# Mutating a nanobody against an N-acetyltransferase domain-containing protein

An aspartate in a loop of the target, hydrogen-bonded by the starting nanobody's CDR3, is the landmark of this site. The target is an N-acetyltransferase domain-containing protein, possibly just one domain of it.

Target sequence: MQKQRAAAGNSNRNPSRVATVQRGSGPGSVVLRRFDPSLDSYEQLTAMLHRAFAKLGMMGLNCLCVGQTSSATRKRARSGDCFVAVCGGEVVGTMTLYARDAESLCEHYRVENVATLRQFGVEPAWQSRGIGKSLIAFAEHWAATRGYAQLALDTPYPATHLLDFYRSQGFRMVDVMRFPDRDYDSAILSKPPVAARTLASWSRRLELPCPTFPRAA

Starting nanobody: EVQLQASGGGLVQAGGSLRLSCAASGSIISLLRMAWYRQSPGKERELVAKSFGDVKFYADSVKGRFTISNDAAKNTVDLQMNSLKPEDTAVYYCNAYARPKGLPPGQSQDVWGQGTQVTVSS

All structures and binding outcomes here are computed, not measured. Numbering is sequential along each chain, not an antibody scheme, and mutated residues always belong to the binder.

## Round 1

What does p.Tyr97Asp do to a CDR3 tyrosine that lies against target Val176, Met177 and Asp185 and hydrogen-bonds to that aspartate?

Predicted affinity decreases from the starting design, and no reliable pose emerges. Losing the ring and placing a negative charge near Asp185 probably both hurt.

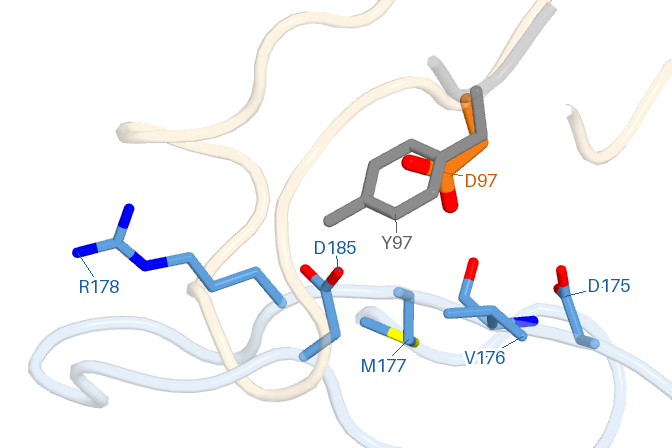
p.Tyr97Asp overlaid on the earlier pose, with the old side chain gray, the new one orange, and target residues including Val176, Met177 and Asp185 blue. The close-ups each come from a single predicted structure, whose polar contacts are dashed; only those that persist from model to model count as bonds in the text.

## Round 2

Phe57 in CDR2 touches target Val174, and Gly106 in CDR3 pairs backbone to backbone with target Asp185. How does p.Phe57Trp + p.Gly106Arg fare?

It underperforms in silico, with no dependable placement. Added bulk may be the trouble, but neither mutation can be singled out.

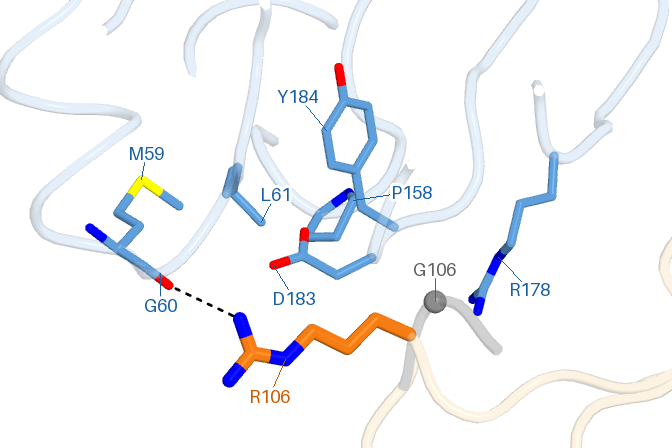
p.Gly106Arg near target Leu61, Pro158, Arg178 and Tyr184.

## Round 3

What follows p.Ser108Glu, which replaces a CDR3 serine hydrogen-bonded to target Asp185?

Predicted affinity decreases, and the pose is uncertain. A longer, acidic side chain would plausibly repel the aspartate.

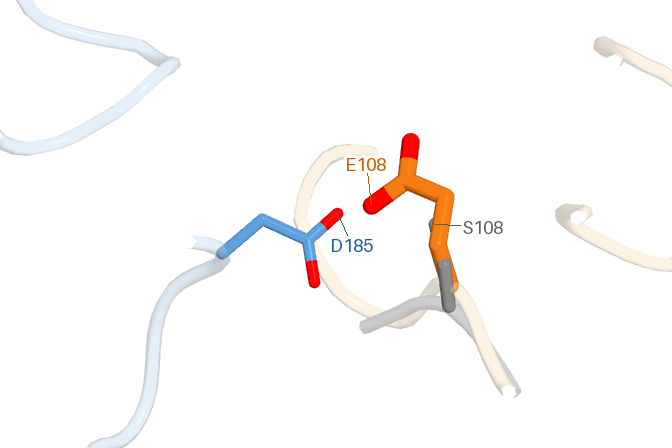
p.Ser108Glu overlaid on the earlier pose beside target Asp185.

## Round 4

Gln107 in CDR3 hydrogen-bonds to target Arg178. What happens with p.Gln107Ala?

The variant underperforms in silico and cannot be placed with confidence. Alanine lacks glutamine's amide, so a lost polar contact is a likely cause.

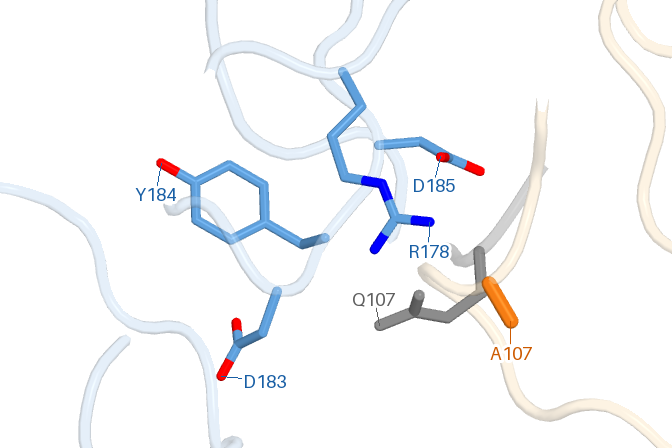
p.Gln107Ala near target Arg178, Asp183 and Asp185.

## Round 5

What about p.Gly106Val + p.Ser108Thr, where both original residues hydrogen-bond to target Asp185?

Predicted affinity decreases, without a trustworthy pose. Branched side chains may crowd the loop, though their separate effects are unknown.

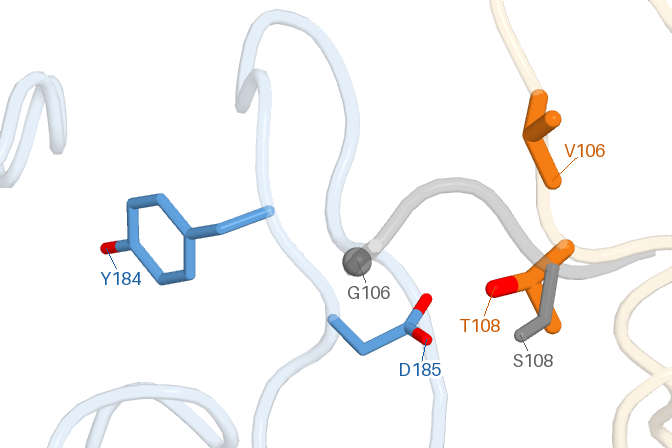
p.Gly106Val + p.Ser108Thr overlaid on the earlier pose by target Tyr184 and Asp185.

## Round 6

Arg33 in CDR1 forms a salt bridge with target Asp175. How does p.Arg33Gln compare?

It underperforms in silico, so the starting design is still the running best. The pose is unresolved, but neutral glutamine cannot form a salt bridge, which probably explains the drop.

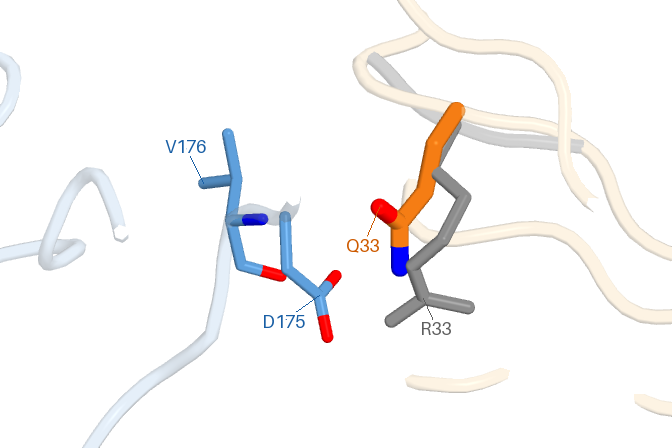
p.Arg33Gln overlaid on the earlier pose near target Asp175 and Val176.

## Round 7

Val55 in CDR2 only grazes target Arg172 and Met173, while Gly106 has its backbone bond to target Asp185. What comes of p.Val55Tyr + p.Gly106Thr?

Predicted affinity increases, and both mutations enter the running best. Tyr55 settles against target Val174, which binder Phe57 no longer touches. Thr106 keeps the backbone bond, rests against target Pro158 and Tyr184, and adds hydrogen bonds to target Arg178 and the Asp183 backbone. Binder Ser108 also gains a backbone bond to Arg178. Both larger residues seem to fill available space, and the credit cannot be divided.

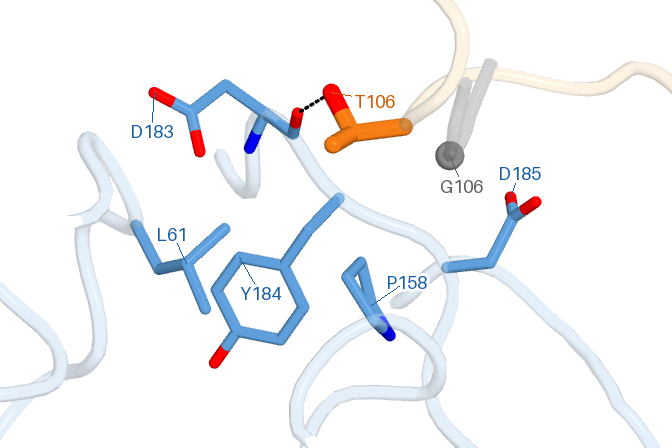
p.Gly106Thr among target Pro158, Asp183, Tyr184 and Asp185.

## Round 8

How does p.Tyr55Gly + p.Tyr97Asp fare, removing one ring from target Val174 and another from target Val176, Met177 and Asp185?

Predicted affinity decreases sharply, and no convincing pose remains. The aspartate was already unfavorable alone, and glycine may compound the loss of packing.

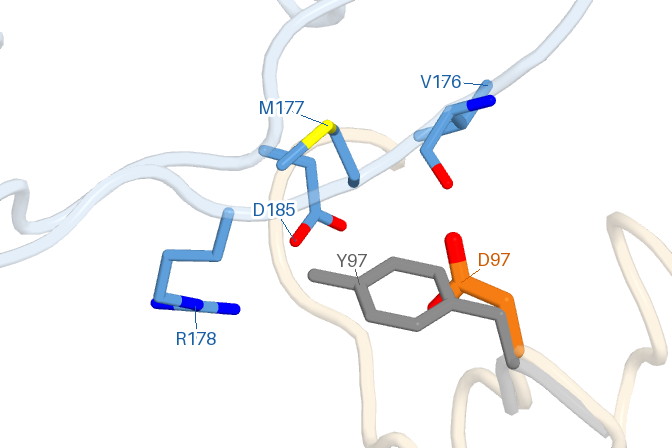
p.Tyr97Asp overlaid on the earlier pose near target Val176, Met177, Arg178 and Asp185.

## Round 9

Tyr97 now hydrogen-bonds to the target's Arg178 backbone as well as Asp185. What does p.Tyr97Phe, which removes its hydroxyl, do?

It underperforms the running best in silico. The ring stays packed, but those hydrogen bonds vanish and binder Thr106 loses touch with target Tyr184. The hydroxyl appears useful in this design.

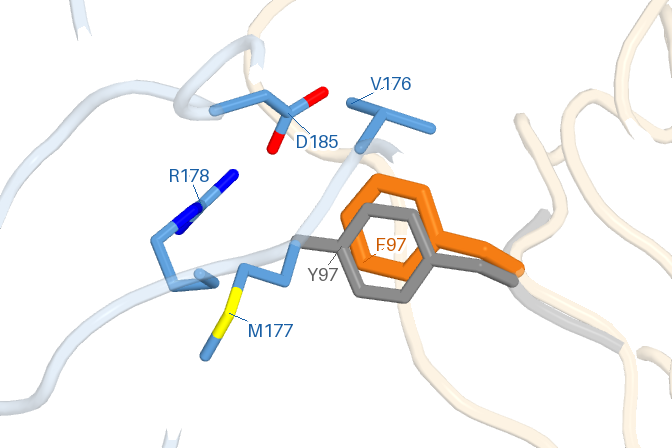
p.Tyr97Phe beside target Val176, Met177, Arg178 and Asp185.

## Round 10

What if p.Tyr97Val puts a small hydrophobic residue where the ring meets target Val176 and Met177?

Predicted affinity decreases greatly, leaving the pose in doubt. Valine is probably too short to cover the same surface.

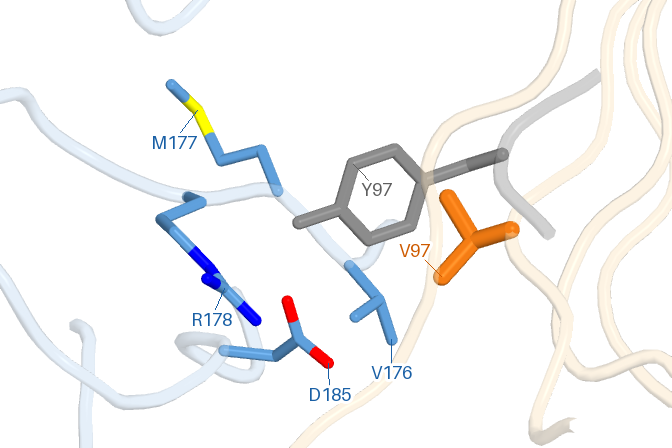
p.Tyr97Val with target Val176, Met177, Arg178 and Asp185.

## Round 11

Tyr55 rests on target Val174, and Ser108 hydrogen-bonds to target Arg178 and Asp185. What does p.Tyr55Met + p.Ser108Tyr bring?

The pair underperforms by a wide margin in silico, with no reliable structure to inspect. Tyrosine may be too bulky at 108, although losing the ring at 55 could also matter.

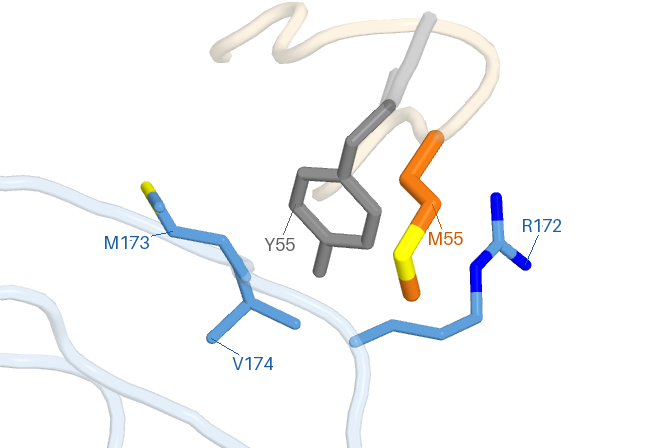
p.Tyr55Met near target Arg172, Met173 and Val174.

## Round 12

What happens when p.Ser108Gly removes the serine side chain that hydrogen-bonds to target Asp185?

Predicted affinity increases, and the mutation is carried forward. Gly108 retains a backbone bond to Asp185, while binder Arg99 in CDR3 gains a salt bridge to it and leans on target Tyr157. Glycine may supply the room or flexibility that lets the arginine reach them.

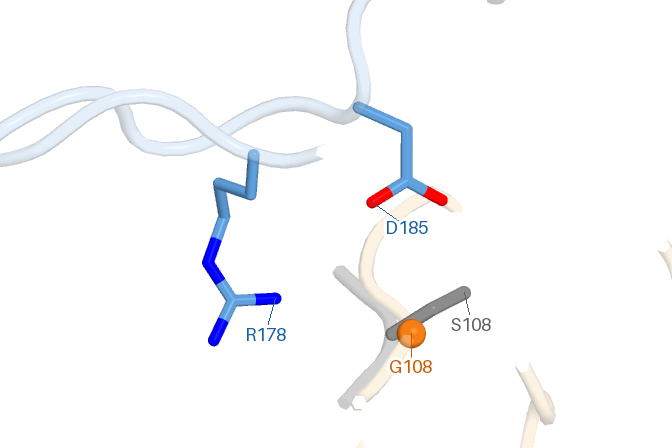
p.Ser108Gly beside target Arg178 and Asp185.

## Round 13

Phe52 in CDR2 contacts target Met173 and Val176. How does p.Phe52Leu compare?

It outperforms in silico and becomes the running best. Leu52 lies along target Met173, Val174 and Asp175, suggesting that a smaller hydrophobic side chain fits this strand better than a ring.

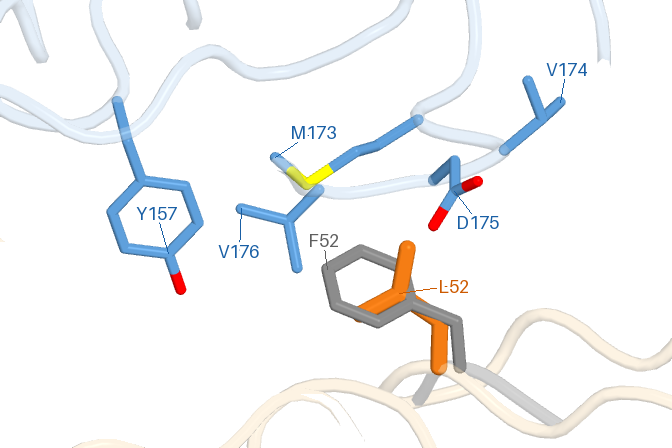
p.Phe52Leu near target Tyr157 and Met173 through Val176.

## Round 14

Tyr97 still hydrogen-bonds to target Asp185 and the Arg178 backbone. What does p.Tyr97Phe do in this newer design?

Predicted affinity is essentially unchanged, and the running best keeps tyrosine. Phe97 preserves the packing without the hydrogen bonds, while target Arg178 gains a bond to binder Gln107 and loses one to Gly108. The hydroxyl may matter less than in round 9 because binder Arg99 now engages Asp185.

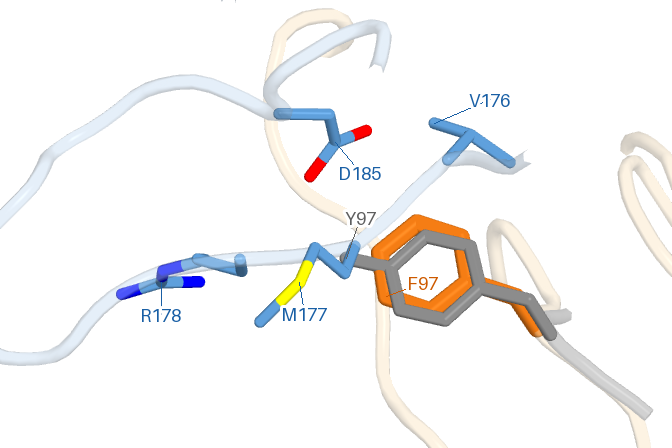
p.Tyr97Phe against target Val176, Met177, Arg178 and Asp185.

## Round 15

What of p.Tyr97Phe + p.Arg99Lys, which removes the same hydroxyl and replaces the arginine touching target Tyr157 and Asp185?

The variant performs about equally in silico and is not adopted. Lys99 keeps the salt bridge but leaves Tyr157, which binder Leu32 now touches, and Phe97 stays packed. Positive charge may be the main requirement at 99.

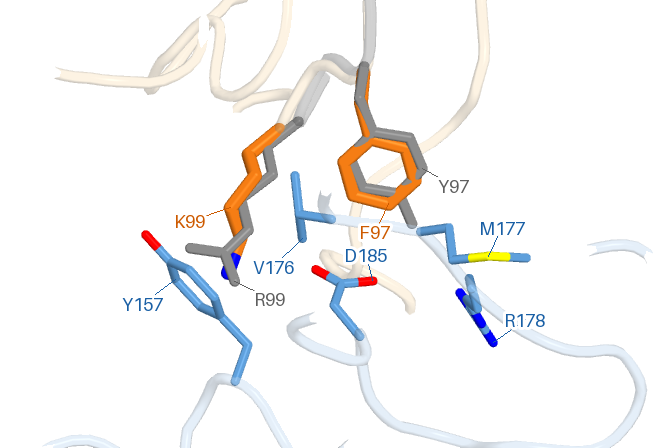
p.Tyr97Phe + p.Arg99Lys near target Tyr157, Val176, Met177 and Asp185.

## Round 16

Thr106 touches target Pro158 and hydrogen-bonds to the backbones of target Asp183 and Asp185. What follows p.Thr106Val?

Predicted affinity decreases. Val106 merely brushes Asp185, and binder Gly108 loses its bond to target Arg178. Since valine resembles threonine in shape, the hydroxyl probably holds this stretch of CDR3 in place.

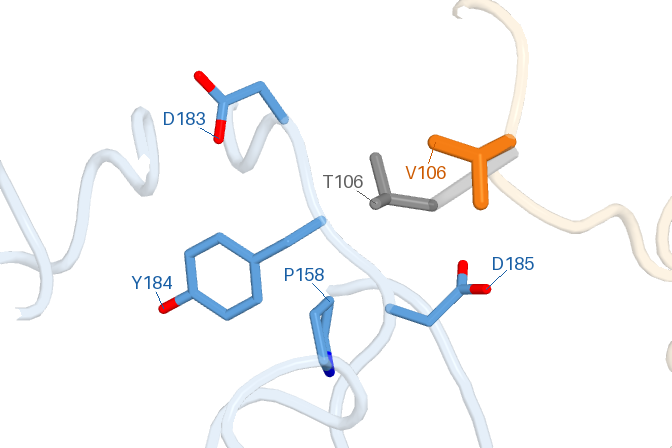
p.Thr106Val among target Pro158, Asp183, Tyr184 and Asp185.

## Round 17

How does p.Tyr97Ile fare where tyrosine spans target Val176, Met177 and Asp185?

It underperforms severely in silico. Ile97 makes only glancing contact with Val176 and Asp185, and binder Arg33 and Gln107 lose hydrogen bonds to the target backbone. As with valine, a branched side chain seems unable to replace the flat ring.

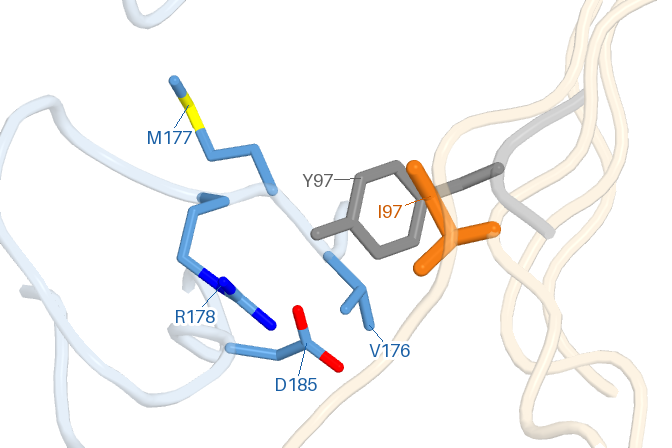
p.Tyr97Ile with target Val176, Met177, Arg178 and Asp185.

## Round 18

Leu52 sits along target Met173, Val174 and Asp175. What is the effect of p.Leu52Tyr?

Predicted affinity decreases steeply, so leucine stays. Tyr52 additionally reaches target Val176, but binder Lys50 loses its bond to the Val174 backbone, and binder Gln107 parts from target Asp183. The larger ring may shift the nanobody enough to disturb contacts elsewhere.

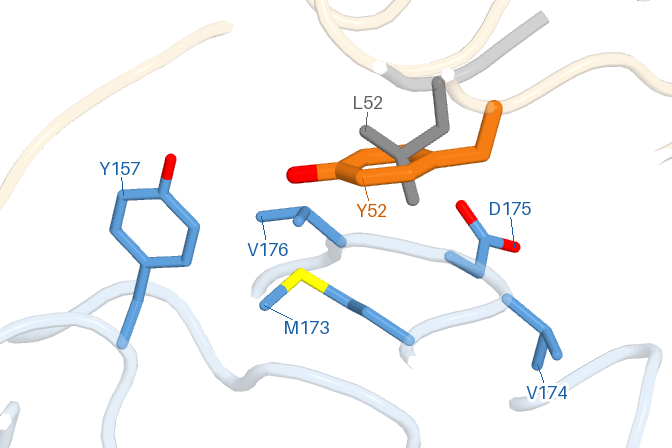
p.Leu52Tyr near target Tyr157 and Met173 through Val176.

## What does this target want from a binder?

The overall best design carries p.Phe52Leu + p.Val55Tyr + p.Gly106Thr + p.Ser108Gly. It far outperforms the start in silico, and its interface is predicted with confidence.

Final nanobody: EVQLQASGGGLVQAGGSLRLSCAASGSIISLLRMAWYRQSPGKERELVAKSLGDYKFYADSVKGRFTISNDAAKNTVDLQMNSLKPEDTAVYYCNAYARPKGLPPTQGQDVWGQGTQVTVSS

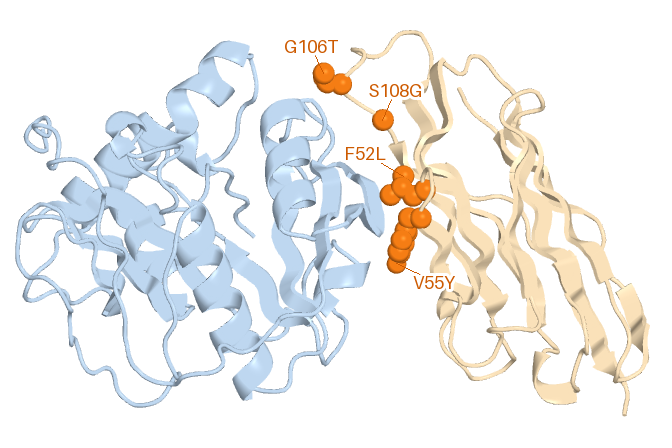
The final complex, with the target pale blue, the binder pale orange and the mutated side chains as orange spheres.

Around target Asp185, the predictions favor an aromatic ring at binder position 97, with phenylalanine matching tyrosine only in the later design. They also favor threonine at 106 and glutamine at 107, bonding to the target's Asp183 backbone, and glycine at 108, which appears to let a positive residue at 99 pair with Asp185.

Along the target strand from Arg172 to Val176, the favored model pairs binder Arg33 and Lys50 with Asp175 and packs leucine at 52 and tyrosine at 55, although Lys50 was never varied and Tyr55 never tested alone. Binder Leu32 and framework Tyr37, also unvaried, contact target Val176 and Glu107 respectively.

The predictions argue against acidic residues near Asp185, branched aliphatic residues at 97, and rings at 52, especially tyrosine. They also disfavor removing the charge at 33, the hydroxyl at 106 or the amide at 107.